Client: What chemical problem does this site on the SMI1/KNR4 family (SUKH-1) protein from Selenomonas ruminantium pose for a nanobody?

Consultant: Aromatic and aliphatic side chains lie beside acidic groups and exposed loop backbone, so a binder must cover greasy surface without stranding polar atoms. All structures and outcomes here are computed, not measured.

Client: The target is: MNYMELLDVNNGISDDVITAVEKEMKIKFPKEYRDFMLKYNGCEGEIGQLSYISMWKIEELEELNKSYSVEEFTPNFVYFGSDGGDMAYAFDFSAGEVSYIEFPFMSIDESDKEVLGATLDEFFMTLYKRR

The starting nanobody is: QVQLVESGGGLVQPRGSLRLSCAASGFTGDLLIASWYRQAPGKEREMVSTIFPALGKTNYSDSVKGRFTISRDNAKNTVYLHMNSLKPEDTAVYYCNAKFPGGFPWGQGTQVTVSS

Here is the predicted structure of the unmutated complex.
Amino acid sequence: MNYMELLDVNNGISDDVITAVEKEMKIKFPKEYRDFMLKYNGCEGEIGQLSYISMWKIEELEELNKSYSVEEFTPNFVYFGSDGGDMAYAFDFSAGEVSYIEFPFMSIDESDKEVLGATLDEFFMTLYKRR
Amino acid sequence: QVQLVESGGGLVQPRGSLRLSCAASGFTGDLLIASWYRQAPGKEREMVSTIFPALGKTNYSDSVKGRFTISRDNAKNTVYLHMNSLKPEDTAVYYCNAKFPGGFPWGQGTQVTVSS
């Protein structure tokens, strides 16, 4: 089943906008995330039987990360969405390769993360397969 | 330094209502996230409700959903927990934990006791 058929998606965003956000936030987005955002600038909906995803529009990331003081409390993470509840979805830049994680909004202990995938497809499939 | 002080706890009869307050002082900037937790004797602390101002959302544990409402008064820098239809199993010390720029303090707690 194509998990994208179940999600509400936005229209894609231009490469120039993605690059501008990268410069402002001083990060480099993973290639699969960048490619996804060119096609769909975020998405929302139920995925699998137990999971919900709200992937934020790319132009919202800087303000939302500032609003949650992500750099201050968990400097290796950048939030890109939520489960509609208590958990953020984030990039983890702490290792050489960027991973996709789930992390409690109310935590400041980076070890509370759960790794969901090394690629965006793995991230979506992990959420899709949760029981 | 940011400090949180809970108030509004007390003894209440079943099906009664209470409003807890979590007042912040010594802060620099706006509330980022706040939660109410509770801890009953012999149990682990559990999340009750969370408010996410930037997302415009609130969340509740299943045990309180439909009965409790979290809110805030940004002008007073205060977070509330409105508790209705109280049950004996709601008896606990209630704690506020809130994230502000520069700090993520806990309050000292306020006791809620629902008589049997």

Consultant: Numbering runs sequentially along each chain, with no antibody scheme. Each step alters the template, meaning the best design so far, and is compared with it.

Client: How would you rate Asn59Gln, in CDR2, for predicted binding?

Consultant: Harmful, most likely. Asn59 rests against the target's Gly85 and hydrogen-bonds to its Asp86. Glutamine keeps the Gly85 contact but bonds to the backbone of Gly84 instead. The longer side chain seems to carry the amide past its better partner, so Asn59 stays.

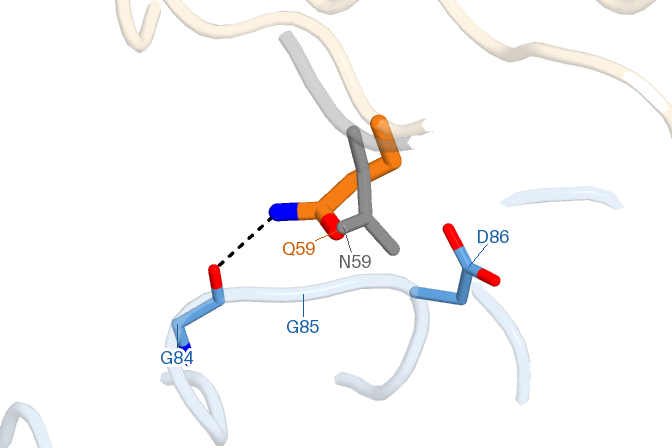
Asn59Gln near the target's Gly84, Gly85 and Asp86, with the old side chain gray, the new one orange and target residues blue. Each close-up shows one of several predicted models, with close polar atoms joined by dashes; a bond that most other predictions lack is treated as absent in the text.

Client: Do Phe52His in CDR2 and Phe104Leu in CDR3 together improve predicted binding?

Consultant: Yes, an improvement, and both enter the template. Phe52 lies against the target's Gly85 and Phe105. Histidine keeps Phe105, while its ring nitrogens allow hydrogen bonds to Tyr68 and the Gly85 backbone. Leu104 covers the target's Met106, Ser107 and Ile108, as phenylalanine does. The binder's Thr50 also gains a hydrogen bond to Asp86, and its Lys99 to the Ser107 backbone. The added bonding may explain the gain, but neither swap can be credited alone.

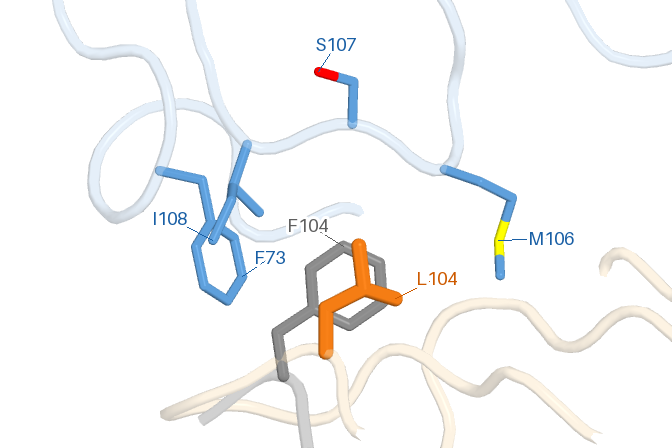
Phe104Leu beside the target's Phe73, Met106, Ser107 and Ile108.

Client: True or false: with Gly103Arg in CDR3, the binder is predicted to hold less tightly than the template.

Consultant: True, far less tightly. Gly103 only grazes the target's Phe73, and the arginine variant has no reliable pose. The loop may need glycine's backbone freedom or lack room for a long side chain. Glycine stays.

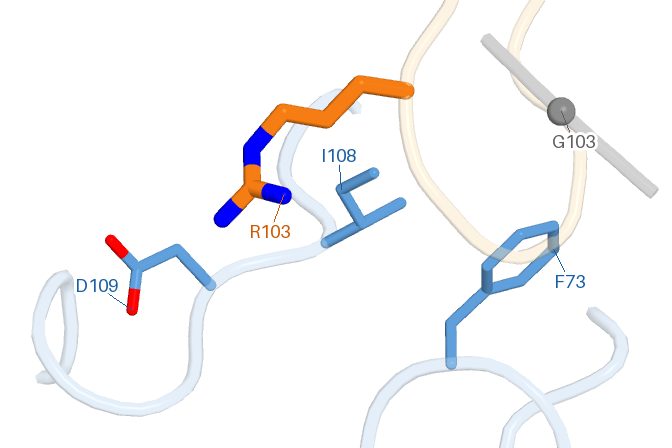
Gly103Arg laid onto the earlier design's pose, near the target's Phe73, Ile108 and Asp109.

Client: Is Leu104Ile expected to increase affinity?

Consultant: No, a large decrease is expected. Isoleucine still meets the target's Met106 and Ile108 but loses Ser107. It branches closer to the backbone than leucine, so shape probably matters here as well as greasiness. The template keeps leucine.

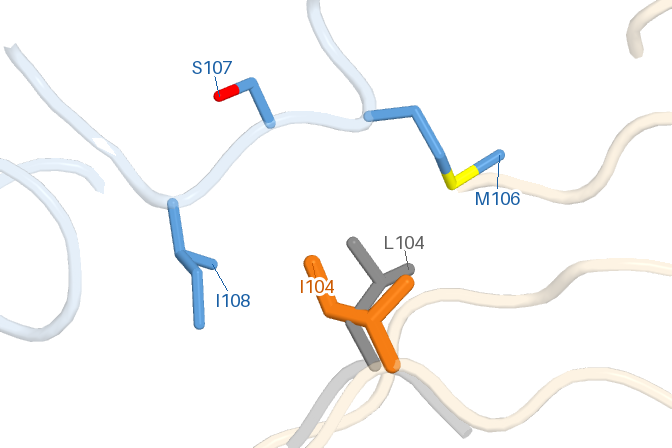
Leu104Ile beside the target's Met106, Ser107 and Ile108.

Client: Does Leu32His, in CDR1, strengthen or weaken the modelled complex?

Consultant: It weakens it greatly and is dropped. Leu32 only brushes the target's Ser67, Tyr68, Ser69 and Phe73, yet with histidine the binder cannot be placed with confidence. Such light contacts don't explain the loss, though a polar ring may sit poorly there.

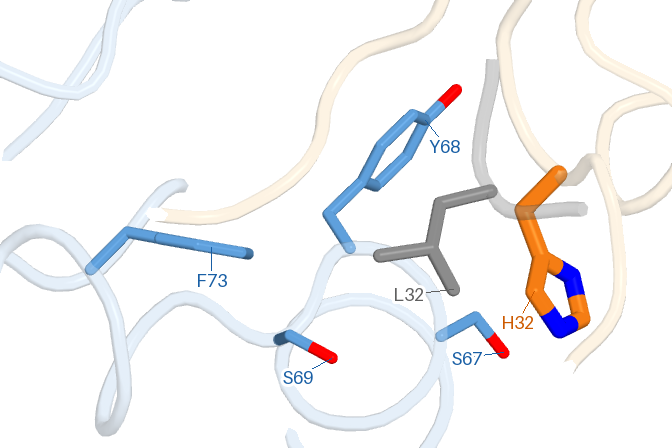
Leu32His laid onto the earlier design's pose, near the target's Ser67, Tyr68, Ser69 and Phe73.

Client: Does Pro101Gly with Gly103Arg give better predicted affinity than the template?

Consultant: No, much poorer, and neither is kept. In the template, Pro101 skims the target's Ser69 and Glu72, and Gly103 its Phe73. The variant has no trustworthy pose. Losing proline could loosen CDR3, but arginine alone already does comparable damage, so proline's role remains unclear.

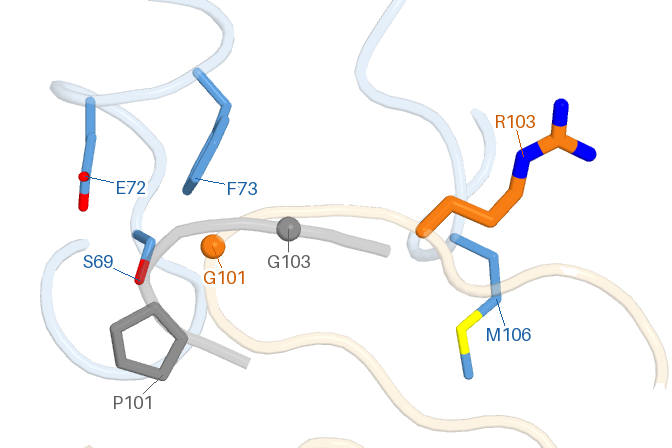
Pro101Gly and Gly103Arg near the target's Ser69, Glu72, Phe73 and Met106.

Client: How does Asn97Gly, at the base of CDR3, rate for predicted binding?

Consultant: Beneficial, most likely, and it joins the template. Asn97 presses on the target's Met106, which glycine hardly reaches. However, the binder's framework Trp106 now settles against that methionine. Removing the amide plausibly makes room for a better, nonpolar partner.

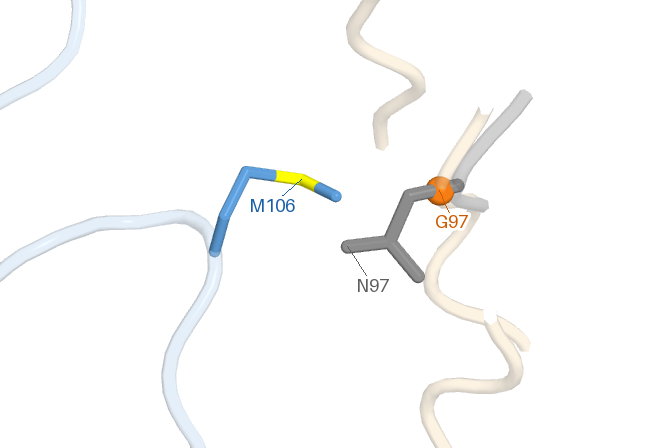
Asn97Gly beside the target's Met106.

Client: Are Leu32Ile and Ile33Val, both in CDR1, a predicted improvement in binding?

Consultant: Yes, and both are carried forward. Ile32 sits firmly on the target's Tyr68, where leucine makes only glancing contact. Val33 gives up isoleucine's contact with Tyr68 but retains the target's Phe105 and Met106. The pair may share this hydrophobic surface more comfortably, although their contributions cannot be separated.

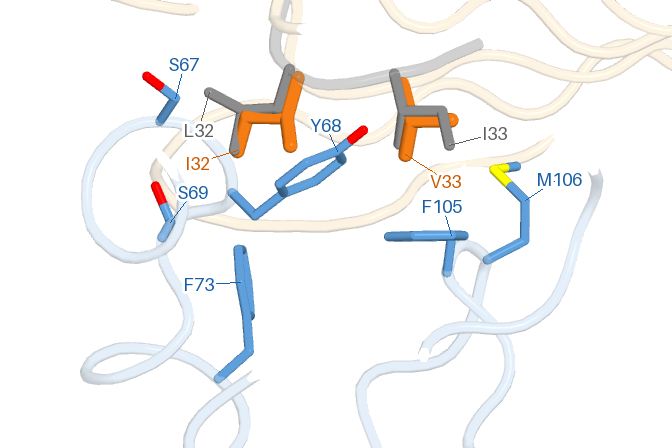
Leu32Ile and Ile33Val with the target's Ser67, Tyr68, Ser69, Phe73, Phe105 and Met106.

Client: True or false: Val33Ala with Ala54Gly, in CDR2, is predicted to bind less tightly than the template.

Consultant: True, by a wide margin, so both are discarded. Ala33 loses the target's Phe105 and scarcely reaches Met106. Gly54 gives up alanine's contact with Tyr68 and merely grazes the target's Leu64 and Ser67. The binder's Thr50 also loses its bond to Asp86. Trimming both side chains probably leaves the interface underfilled.

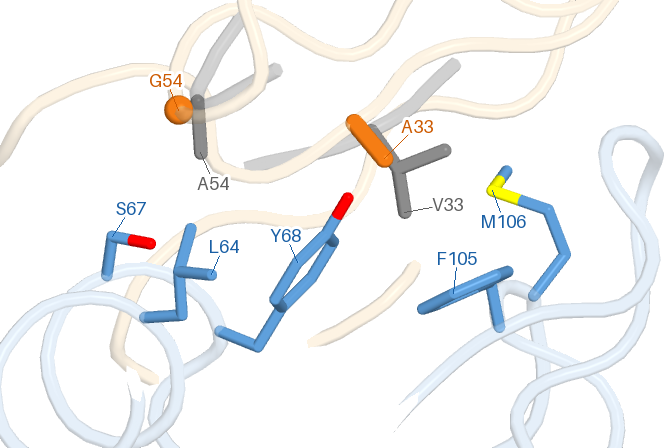
Val33Ala and Ala54Gly with the target's Leu64, Ser67, Tyr68, Phe105 and Met106.

Client: Should we expect higher affinity from Leu55Asp in CDR2 plus Leu104Asn?

Consultant: No, a steep drop is expected, and both leucines stay. Leu55 nestles against the target's Trp56, Leu64 and Tyr68, whereas aspartate just brushes Tyr68. Asn104 retains only Ile108. The binder's Lys99 picks up contact with Met106, but its Thr50 loses the bond to Asp86. Both swaps put polar groups at greasy surfaces, a likely cost that cannot be divided between them.

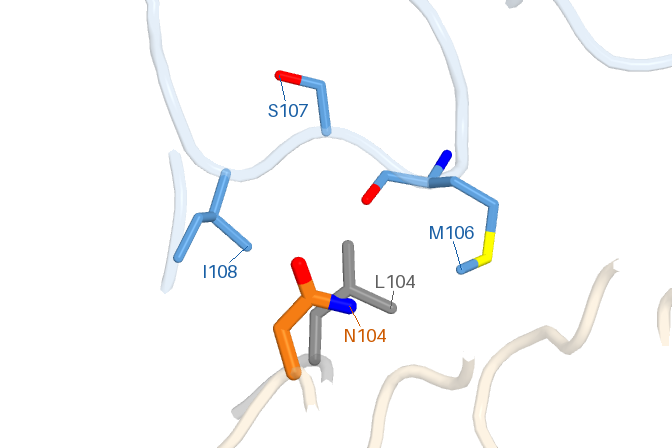
Leu104Asn beside the target's Met106, Ser107 and Ile108.

Client: Does Gly97Glu strengthen or weaken the predicted complex?

Consultant: It weakens it, so glycine remains. Glutamate makes the direct contact with the target's Met106 that glycine nearly lacks, but the binder's Ser35 and Trp106 lose theirs. As with asparagine, a polar side chain here seems to keep the tryptophan from the methionine.

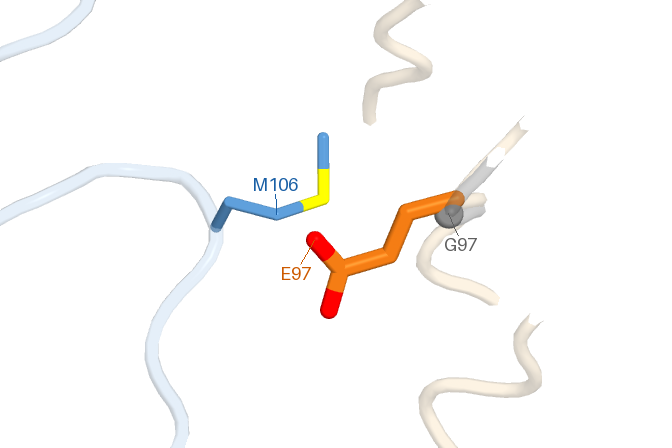
Gly97Glu beside the target's Met106.

Client: Do Leu55Arg and Lys57Arg, both in CDR2, give better modelled affinity than the template?

Consultant: No, poorer, and neither is adopted. Arg55 finds no lasting contact in place of leucine's with the target's Trp56, Leu64 and Tyr68. Binder position 57 trades a faint touch on Glu44 for one on Tyr68. Elsewhere, the binder's Ile32 gains Phe73 and its Pro53 gains Ser67 and Tyr68, while its Val33 loses Phe105 and its Ala54 loses Tyr68. That reshuffling apparently cannot replace the leucine's packing, though either swap may contribute.

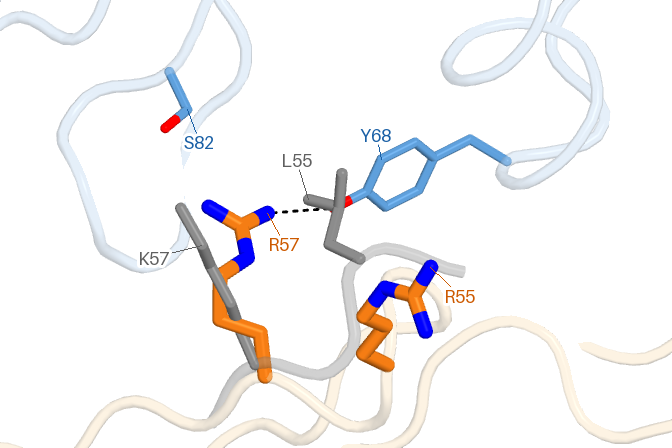
Leu55Arg and Lys57Arg near the target's Tyr68 and Ser82, with the old binder laid onto the new pose.

Client: How would you rate Asn59Ile with Leu104Ile for predicted binding?

Consultant: Harmful, most likely, so the template stands. Ile59 lies against the target's Gly84 and Gly85 but cannot hydrogen-bond to Asp86, and the binder's Thr50 loses that partner too. Ile104 again misses Ser107. The loss is milder than with Leu104Ile alone, but the template has changed since, so this shows no benefit from Ile59.

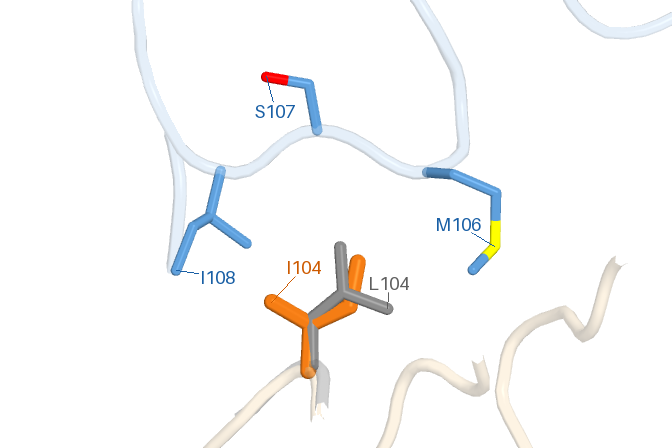
Leu104Ile against the target's Met106, Ser107 and Ile108.

Client: Does Val33Gly represent an improvement in predicted binding?

Consultant: No, a large regression, and valine stays. Glycine loses the target's Phe105 and barely reaches Met106. The binder's Leu55 also comes away from Leu64, and its Trp106 from Met106. With this swap isolated, valine's bulk appears to support packing well beyond its own position.

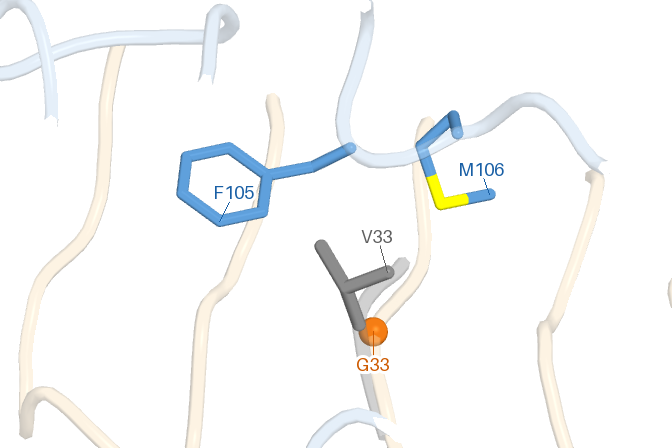
Val33Gly beside the target's Phe105 and Met106.

Client: True or false: His52Trp is predicted to bind less tightly than the template.

Consultant: True, much less tightly, and histidine is retained. Tryptophan leans on the target's Tyr68 and Phe105 but lacks histidine's hydrogen bonds to Tyr68 and the Gly85 backbone. The binder's Val33, Ala54 and Leu55 lose Phe105, Tyr68 and Trp56 respectively. Phenylalanine also lacks those bonds, but the larger indole probably crowds its neighbors as well.

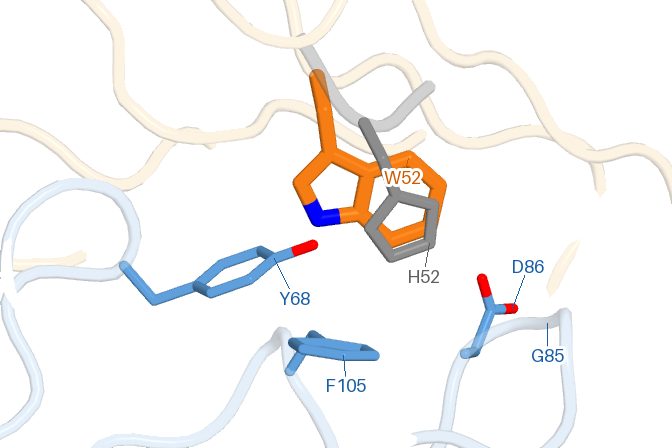
His52Trp with the target's Tyr68, Gly85, Asp86 and Phe105.

Client: Which design comes out best overall?

Consultant: The one carrying Leu32Ile, Ile33Val, Phe52His, Asn97Gly and Phe104Leu. It is predicted to bind far better than the start, with a confidently modelled interface.

Its sequence is: QVQLVESGGGLVQPRGSLRLSCAASGFTGDLIVASWYRQAPGKEREMVSTIHPALGKTNYSDSVKGRFTISRDNAKNTVYLHMNSLKPEDTAVYYCGAKFPGGLPWGQGTQVTVSS

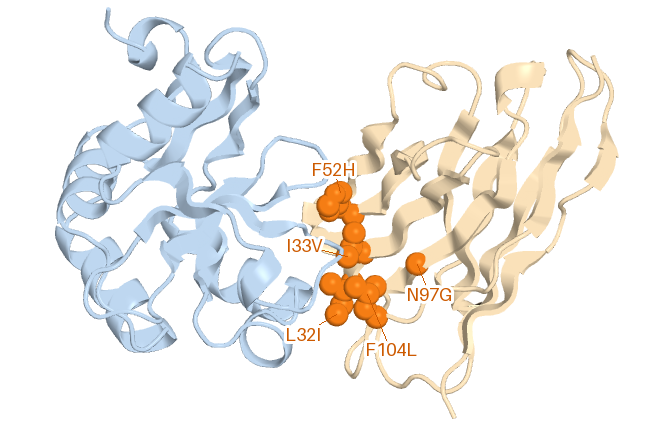
The whole final complex, with the target pale blue, the binder pale orange and side chains that differ from the start as orange spheres.

Client: So what does this target want from a binder?

Consultant: The predictions favor closely fitted nonpolar side chains. The binder's Val33 covers the target's Phe105 and Met106, its Leu104 spans Met106 to Ile108, and its Gly97 seemingly lets its own Trp106 reach Met106. Around the target's Tyr68 they favor Ile32, Ala54 and Leu55, the last also reaching Trp56 and Leu64.

Polar groups are favored where they meet a partner: the binder's His52 with Tyr68 and the Gly85 backbone, its Thr50 and Asn59 with Asp86, its Lys99 with the Phe105 and Ser107 backbone, and its Gly102 backbone with Glu72.

In the binder, the predictions argue against shrinking residue 33 below valine, polar side chains at 32 or 97, tryptophan at 52, replacing Asn59, arginine at 103 and isoleucine at 104. Charge at 55 and asparagine at 104 also look unfavorable, though each appears only in combined swaps.